# Designing a nanobody against a Dabb family protein

The target is a Dabb family protein from Actinomycetota.

Target sequence: MIRHTVAWKFREGVDAQTEYSVLEELSRFPEEFPAMRGWTIGPNLSDRDDTYTHAFTVDFDTEDELQAYLRSEQHEMYVATRWREVVAARAIVTLEILG

Starting nanobody, numbered sequentially along the chain: QVQLQESGGGLVQPGGSLRLSCAASGSTSSIFYMGWYRQVPGKERELVATINKYGGTYFADSARGRFTISRGNAKNTVYLQMNNLKPEDTAVYYCWSRPLFGRGSQTWGQGTQVTVSS

In silico complex, binder last:
């Protein structure tokens, strides 16, 4: 089981309506990618580290399924046309769930 | 249903320009992406350019710097401006659209021929 987490900060000047629409768009990714499990998204509530304002987390059964998602035309098109326009910084953590 | 109608193809000399148009009709509120693919006989269709409903664009490497994509005033028409055309740009160009979510439903136009030859 692979857990993929992406945290990000929106660019300065991105308004709340745009932030909301991006969150709504991302929340529909499991409809496009049925290998996704346990999709979770929301604002960062930490008062200890505000480097990133939002994150999503999603699981895949295998690393091959994660790589199929990351290399998909639908993923690459969204990243190039929408994500890079509104995101200032991001961090990606991909872990194997030990159990 | 979404219907797509292309126009603007034709014969042009190397180094020339063409402008393709695509008009969408029907249930157009579901469209997230519009754009262009092209196909040379015997090969798979390849992406040329796409634009999302917010104006964000993406280009294949072969098109980047030579082609631009834009939307018309009503947002249901997309234009592909092709400059400095080369013989390898010869293909049938298809307008294409899809929603963001669901099972990747796609709609294709009937295609318009672009021929670049001396």
């Amino acid at each position: 089981m692979i857990r993929h987490t992406v945290a990000w900060k929106f660019r300065e000047g991105v308004d709340a309506q745009t932030e909301y629409s991006v969150l709504e768009e991302l929340s529909r990714f499991p409809e496009e990618f049925p290998a996704m499990r346990g999709w979770t998204i929301g604002p960062n509530l930490s008062d200890r580290d505000d480097t990133y304002t939002h994150a999503f987390t999603v699981d895949f059964d295998t690393e091959d399924e994660l790589q199929a998602y990351l290399r998909s035309e639908q993923h690459e098109m969204y990243v190039a046309t929408r994500w890079r326009e509104v995101v200032a910084a991001r961090a990606i953590v991909t872990l194997e769930i030990l159990g | 249903q979404v219907q797509l109608q292309e126009s603007g193809g034709g014969l042009v000399q190397p180094g020339g320009s063409l402008r393709l148009s695509c008009a969408a009709s029907g249930s157009t509120s579901s469209i997230f992406y519009m754009g262009w693919y092209r196909q040379v006989p015997g090969k798979e269709r390849e992406l040329v350019a796409t634009i999302n409903k917010y104006g964000g664009t993406y280009f294949a490497d072969s098109a980047r710097g030579r082609f631009t994509i834009s939307r018309g005033n009503a947002k249901n028409t997309v234009y592909l401006q092709m400059n400095n055309l080369k013989p390898e740009d010869t293909a049938v160009y298809y307008c294409w659209s899809r929603p963001l979510f669901g099972r990747g439903s796609q709609t294709w136009g009937q295609g318009t021929q672009v021929t670049v030859s001396s």

Every structure and every verdict on binding here comes from computation, and none from experiment.

## CDR1 and the target helix around M77

The first variant makes the mutation Y33K in CDR1, where the binder's tyrosine rests against target M77 and hydrogen-bonds to the backbone of target Y78. It ranks far worse than the starting design, which remains the incumbent, the best design so far. The prediction cannot place the variant reliably, so there are no new contacts to read. A flexible, charged lysine is probably a poor substitute for a flat ring beside methionine.

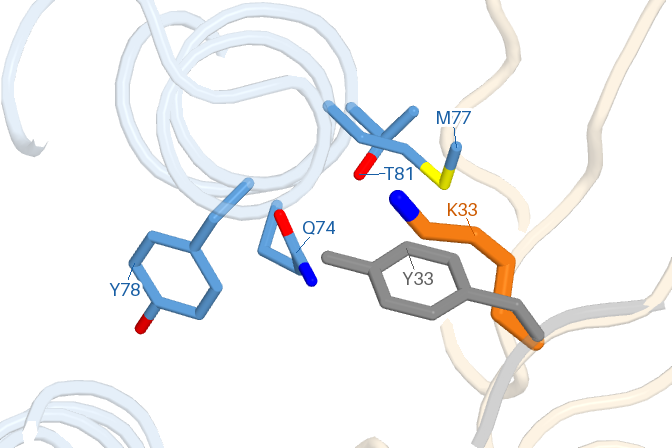
Y33K laid onto the earlier pose, with the old side chain gray, the new one orange, and target Q74, M77, Y78 and T81 blue. Throughout, dashed lines are the polar contacts of just the one model drawn; the description keeps to bonds found in a majority of the models.

Y33R replaces the same ring, and its contacts with target M77 and Y78, with arginine. This too is computed to be strongly unfavorable, and no dependable pose emerges. Arginine has a flat end and can donate hydrogen bonds, but like lysine it brings a charge to a largely nonpolar patch, which may explain the shared result.

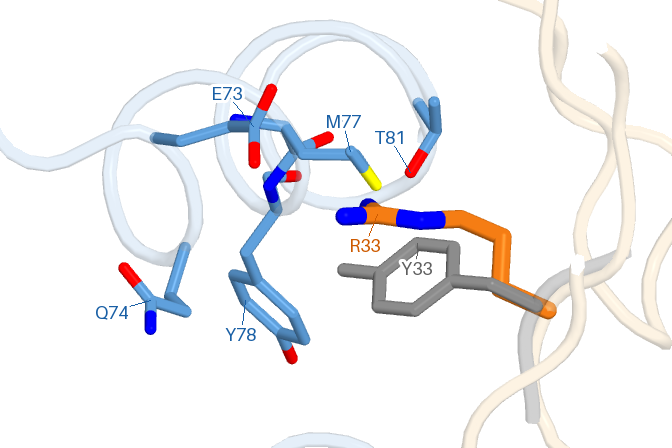
Y33R overlaid on the earlier pose, near target E73, Q74, M77, Y78 and T81.

## CDR2 and CDR3 along the helix from E25 to E32

Next, Y54F in CDR2 is paired with G102D in CDR3. Binder Y54 hydrogen-bonds to target E25 and lies against target R82, while binder G102 only grazes target E32. The pair ranks worse than the incumbent. F54 keeps the R82 contact but cannot bond to E25, D102 still hardly reaches E32, and binder F101 loses its packing against target E31. This variant alone cannot tell us which mutation is responsible.

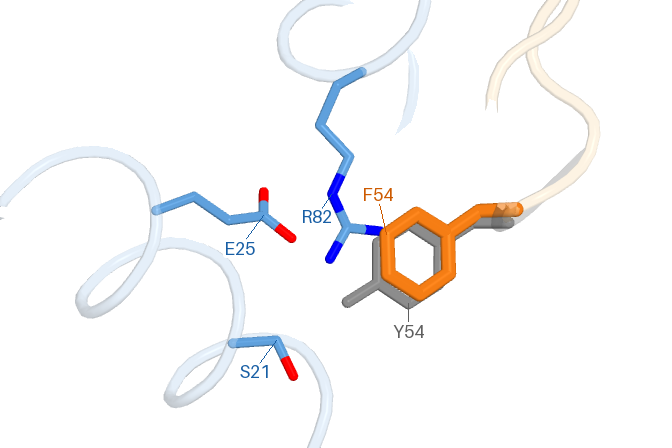
The Y54F site of the double mutant, with target S21, E25 and R82.

Y54F by itself removes just the hydroxyl that bonds to target E25. The mutation is computed to be unfavorable. The ring still meets target R82, so the missing hydrogen bond is the likely cost. Y54F could therefore account for the previous result without any contribution from G102D.

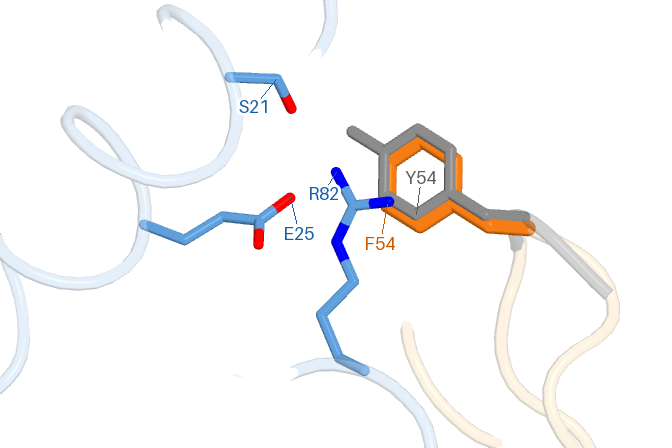
Y54F alone, beside target S21, E25 and R82.

F101G strips away a CDR3 ring that lies across target R28 and E31. The variant ranks better and becomes the incumbent. G101 only brushes target R28, E31 and E32, while binder R98 gains packing against target Q74. Perhaps the nonpolar ring contributes little on this charged surface, and glycine lets the loop settle more comfortably. A contact in a model is not necessarily a useful one.

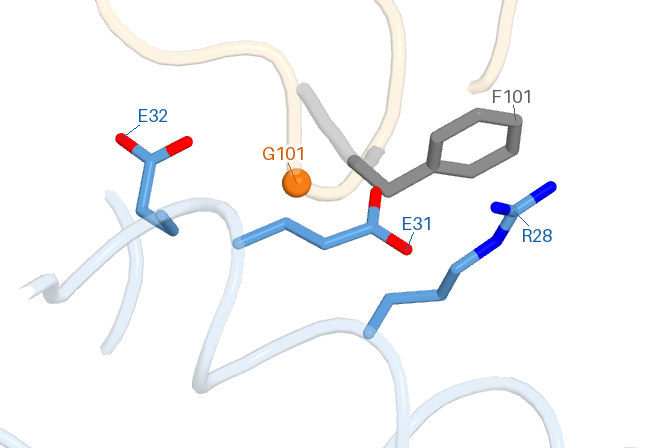
F101G opposite target R28, E31 and E32.

## CDR2 around M77, T81 and R82

On the F101G background, T50I alters a binder threonine that touches target M77, and Y54L replaces the tyrosine spanning target E25 and R82. Together they rank far worse. I50 reaches both M77 and T81 on the target, and L54 retains R82 but has no bond to E25. Losing both ring and hydroxyl at position 54 is a plausible cause, though the bulkier isoleucine may also contribute.

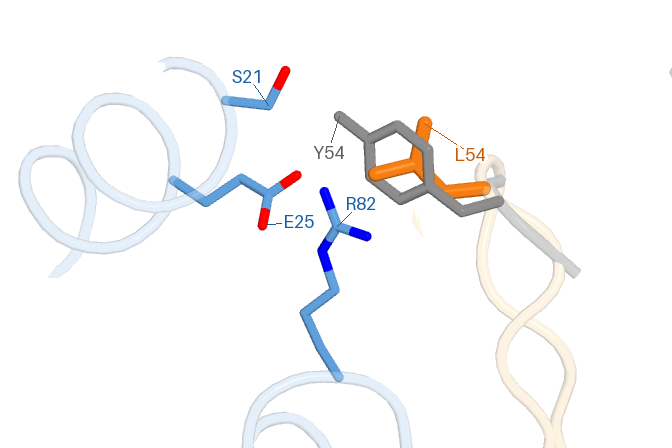
The Y54L site of this double mutant, with target S21, E25 and R82.

Another variant combines N52Y with L100G. Binder N52 hydrogen-bonds to the backbone of target T81, and binder L100, in CDR3, sits against target E25 and Y78. The combination is computed to be highly unfavorable, and its placement on the target is uncertain. A large ring may crowd T81, and glycine has no side chain to fill the leucine's space. Either could be enough.

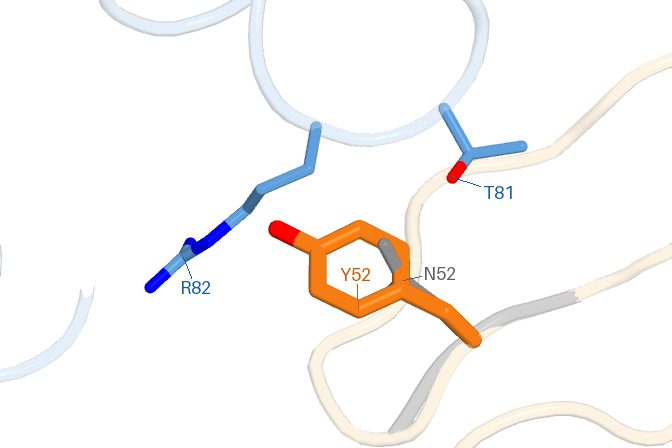
N52Y superimposed on the earlier pose, next to target T81 and R82.

N52R changes only the asparagine that bonds to the backbone of target T81. It ranks far below the incumbent, again without a trustworthy pose. A backbone partner has little freedom to move, so the short amide may have a reach that neither arginine nor tyrosine can reproduce. Arginine would also bring positive charge near target R82.

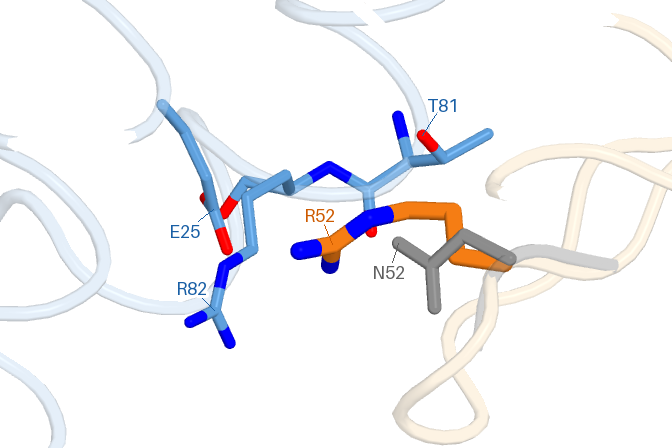
N52R placed on the earlier pose, with target E25, T81 and R82.

## CDR3 at E32 and CDR1 at Y78

R98L and G101F come next. Binder R98 forms a salt bridge with target E32 and both hydrogen-bonds to and leans on target Q74, whereas binder G101 skims target R28, E31 and E32. The variant ranks much worse, and the model finds no convincing way to dock it. Because G101F restores the original residue, this sequence differs from the starting design only by R98L. That points to position 98, where leucine can supply neither the charge nor the hydrogen bond.

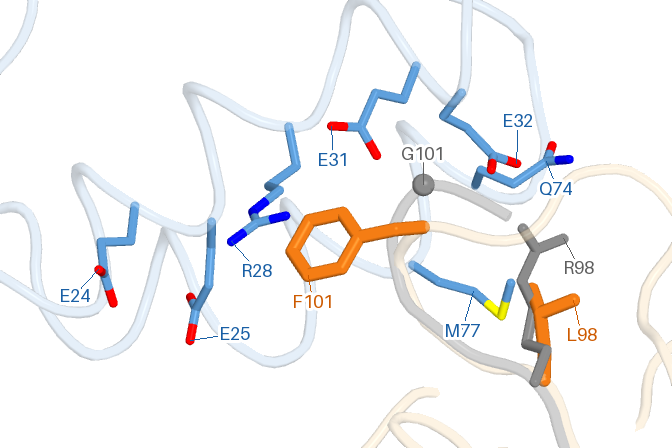
G101F and R98L, with target residues including R28, E31, E32 and Q74.

F32R replaces a CDR1 ring that contacts target E25 and Y78, and G101D adds an acid where the binder lightly touches target R28, E31 and E32. The computed effect is strongly unfavorable, leaving the pose unresolved. Arginine could in principle pair with E25, but it gives up aromatic packing against Y78. Aspartate, meanwhile, would face two glutamates. The two effects cannot be separated here.

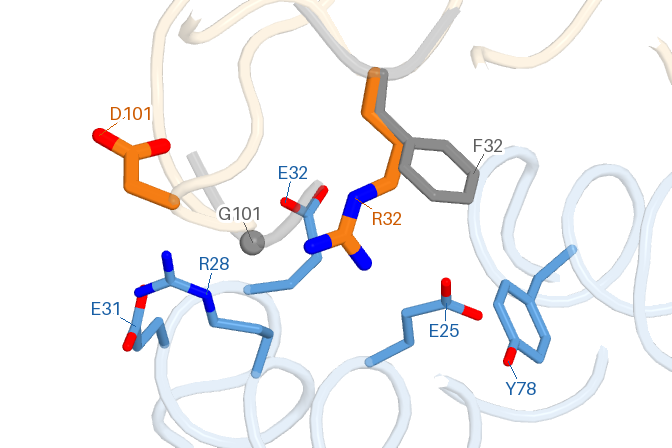
F32R and G101D laid onto the earlier pose, among target E25, R28, E31, E32 and Y78.

Y33V and Y54K exchange two binder tyrosines at once, the first touching target M77 and Y78, the second target E25 and R82. This variant ranks far worse and yields no reliable complex. Valine is nonpolar but may be too short to cover M77, and lysine at position 54 would meet positive R82 as well as negative E25.

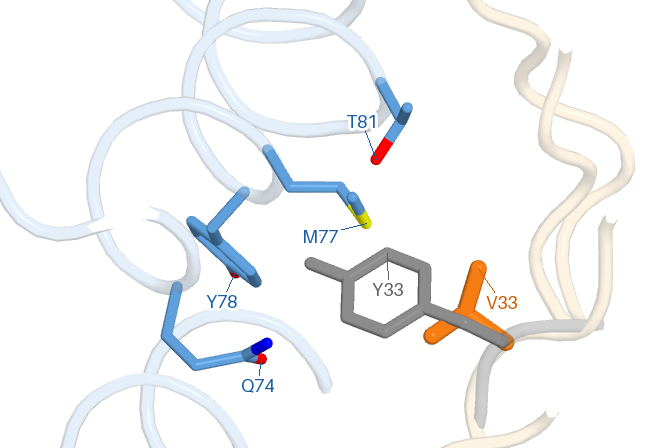
The Y33V site overlaid on the earlier pose, with target Q74, M77, Y78 and T81.

With F32H and G101E, histidine replaces the binder ring against target E25 and Y78, and glutamate replaces the glycine near target R28, E31 and E32. The pair is computed to be very unfavorable, with no credible pose. Histidine is smaller and more polar than phenylalanine, and glutamate risks repulsion from E31 and E32. Both variants with an acid at 101 also alter position 32, so either site could be the cause.

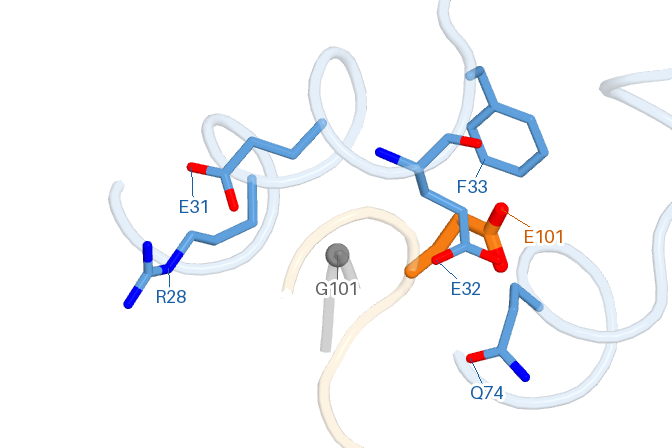
G101E superimposed on the earlier pose, near target R28, E31, E32, F33 and Q74.

F32R returns alongside Y33L, changing the neighboring CDR1 rings that together touch target E25, M77 and Y78. The result ranks far worse, and the binding geometry is again undetermined. Leucine preserves nonpolar character at position 33, but the loop loses both flat surfaces, which may be what seats it against the target.

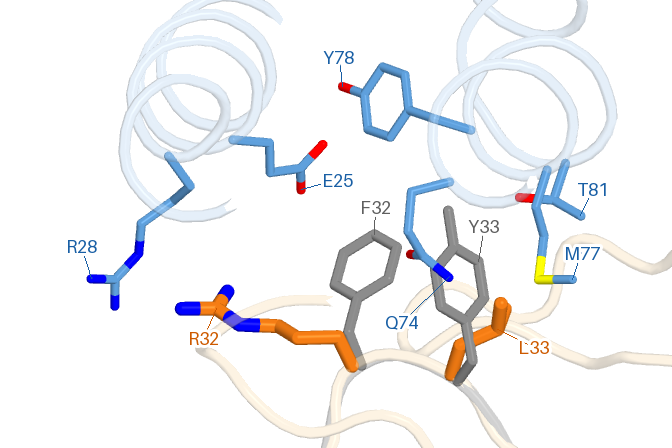
F32R and Y33L placed on the earlier pose, with target E25, R28, Q74, M77, Y78 and T81.

R98K substitutes lysine for the binder arginine that pairs with target E32 and bonds to and packs against target Q74. The mutation is computed to be favorable, so the incumbent now carries F101G and R98K. K98 keeps the salt bridge and the packing but drops the hydrogen bond to Q74. Set beside R98L, this suggests that the positive charge matters more than that bond. The contacts do not explain why lysine outranks arginine.

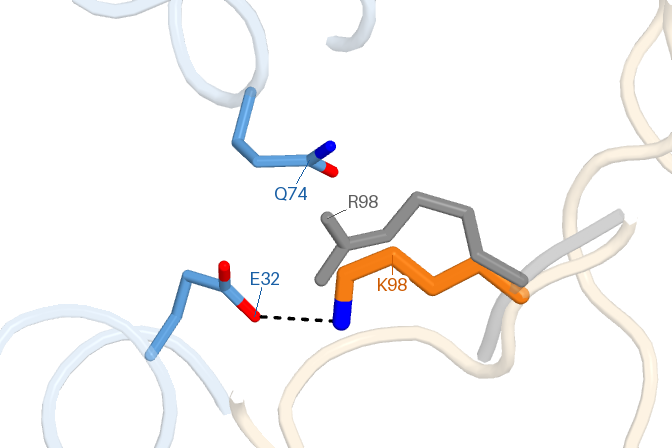
R98K beside target E32 and Q74.

## The residues surrounding M77, and position 54

Y33T changes the binder tyrosine on target M77 and Y78, while Y58R changes a CDR2 tyrosine lying on target M77 and A80. Their combination ranks far worse than the new incumbent and cannot be positioned with confidence. The result fits the other losses of the ring at position 33, although a contribution from R58 cannot be excluded.

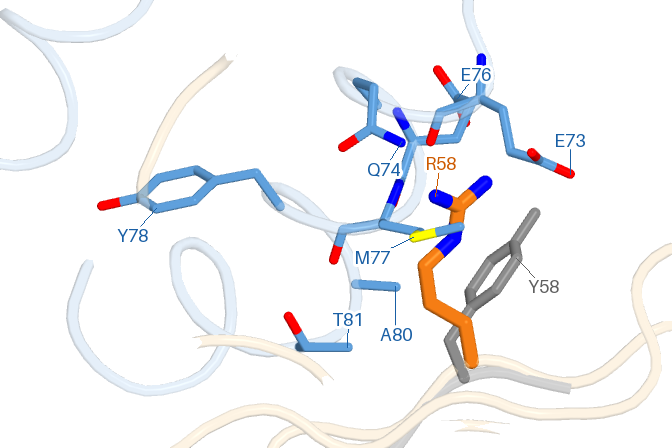
The Y58R site laid onto the earlier pose, with target residues including E76, M77, A80 and T81.

T50V and Y58E alter two binder residues that both touch target M77, with Y58 also reaching target A80. This variant ranks better, and both mutations join the incumbent. V50 stays against M77, and E58 keeps only the A80 contact. Binder Y54 also loses a hydrogen bond to target R82 that the previous incumbent had. Valine is about the size of threonine but has a methyl in place of the hydroxyl, which may suit methionine. The contacts show no clear benefit from glutamate, and neither mutation can be credited alone.

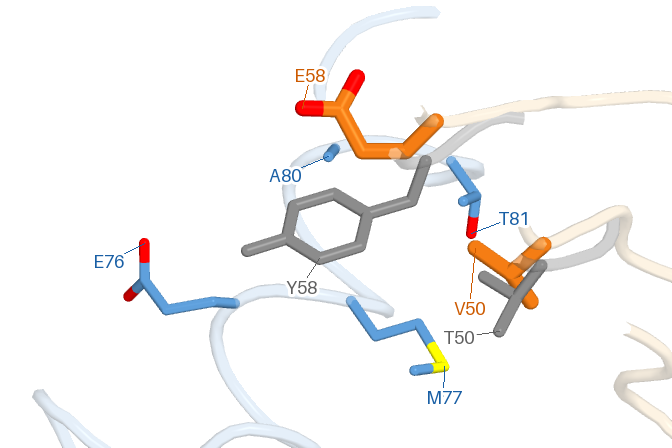
Y58E and T50V, with target E76, M77, A80 and T81.

Y33F and Y54F remove two binder hydroxyls, from the tyrosines that bond to the backbone of target Y78 and to target E25, respectively. The variant ranks about level with the incumbent, which stays in place. F33 packs against target M77 and Y78, and F54 against target R82. In CDR3, binder K98 trades packing on target Q74 for a hydrogen bond, L100 gains contact with Q74, and the backbone of R103 bonds to target E32.

The ring at position 33 thus seems more important than its hydroxyl. Y54F was unfavorable in the starting design, so either the new contacts offset its cost or that cost is smaller in this background.

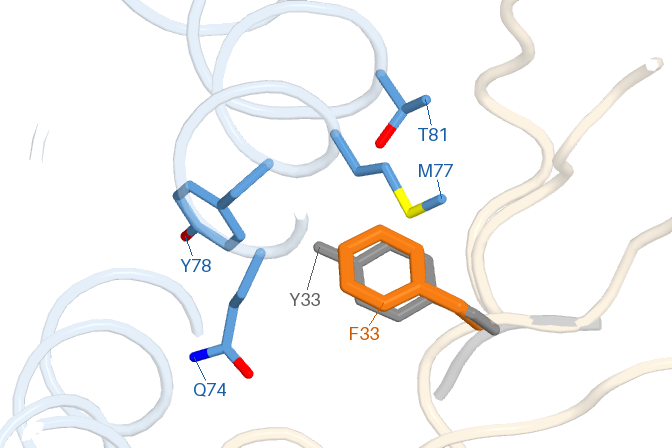
The Y33F site of the double mutant, with target Q74, M77, Y78 and T81.

## The interface as a whole

The best design carries T50V, Y58E, R98K and F101G. It ranks far better than the starting nanobody, and its interface is predicted with confidence.

Final sequence: QVQLQESGGGLVQPGGSLRLSCAASGSTSSIFYMGWYRQVPGKERELVAVINKYGGTEFADSARGRFTISRGNAKNTVYLQMNNLKPEDTAVYYCWSKPLGGRGSQTWGQGTQVTVSS

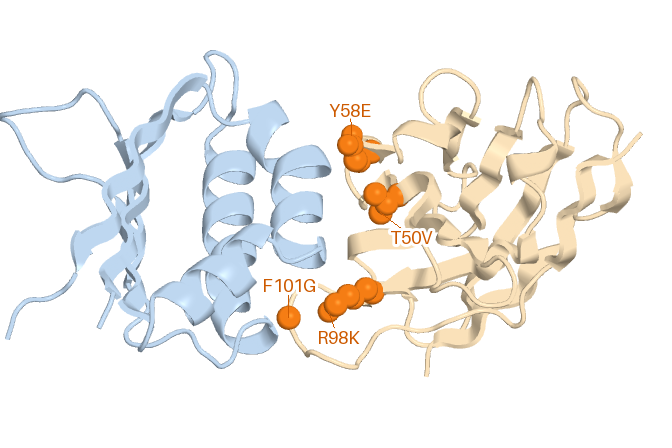
The final complex, with the target pale blue, the binder pale orange, and side chains that differ from the start shown as orange spheres.

The predictions favor a nonpolar and aromatic cluster around target M77, supplied by binder Y33, L47, V50 and W96. Position 33 appears to need an aromatic ring, since every variant without one ranks far worse. Position 50 accommodates compact valine, and position 58, over target A80, can do without its ring. Binder F32 and L100 cover target E25 and Y78 and are best kept, though neither is tested alone.

Around this cluster, the predictions favor specific polar partners: a positive residue at binder position 98 for target E32, preferably lysine, and the short amide of binder N52 for target T81. Binder Y54 bridges target E25 and R82, with phenylalanine tolerated in one combination. Binder Y37 bonds to target E73, but like L47 and W96 it is never mutated, so its importance is inferred from the model alone.

Glycine is the favored residue at binder position 101, facing target R28, E31 and E32. The predictions argue against positive charge at binder position 33, bulk at 52 and loss of charge at 98. On weaker evidence from paired mutations, they also discourage acids at 101, polar replacements at 32 and nonaromatic residues at 54.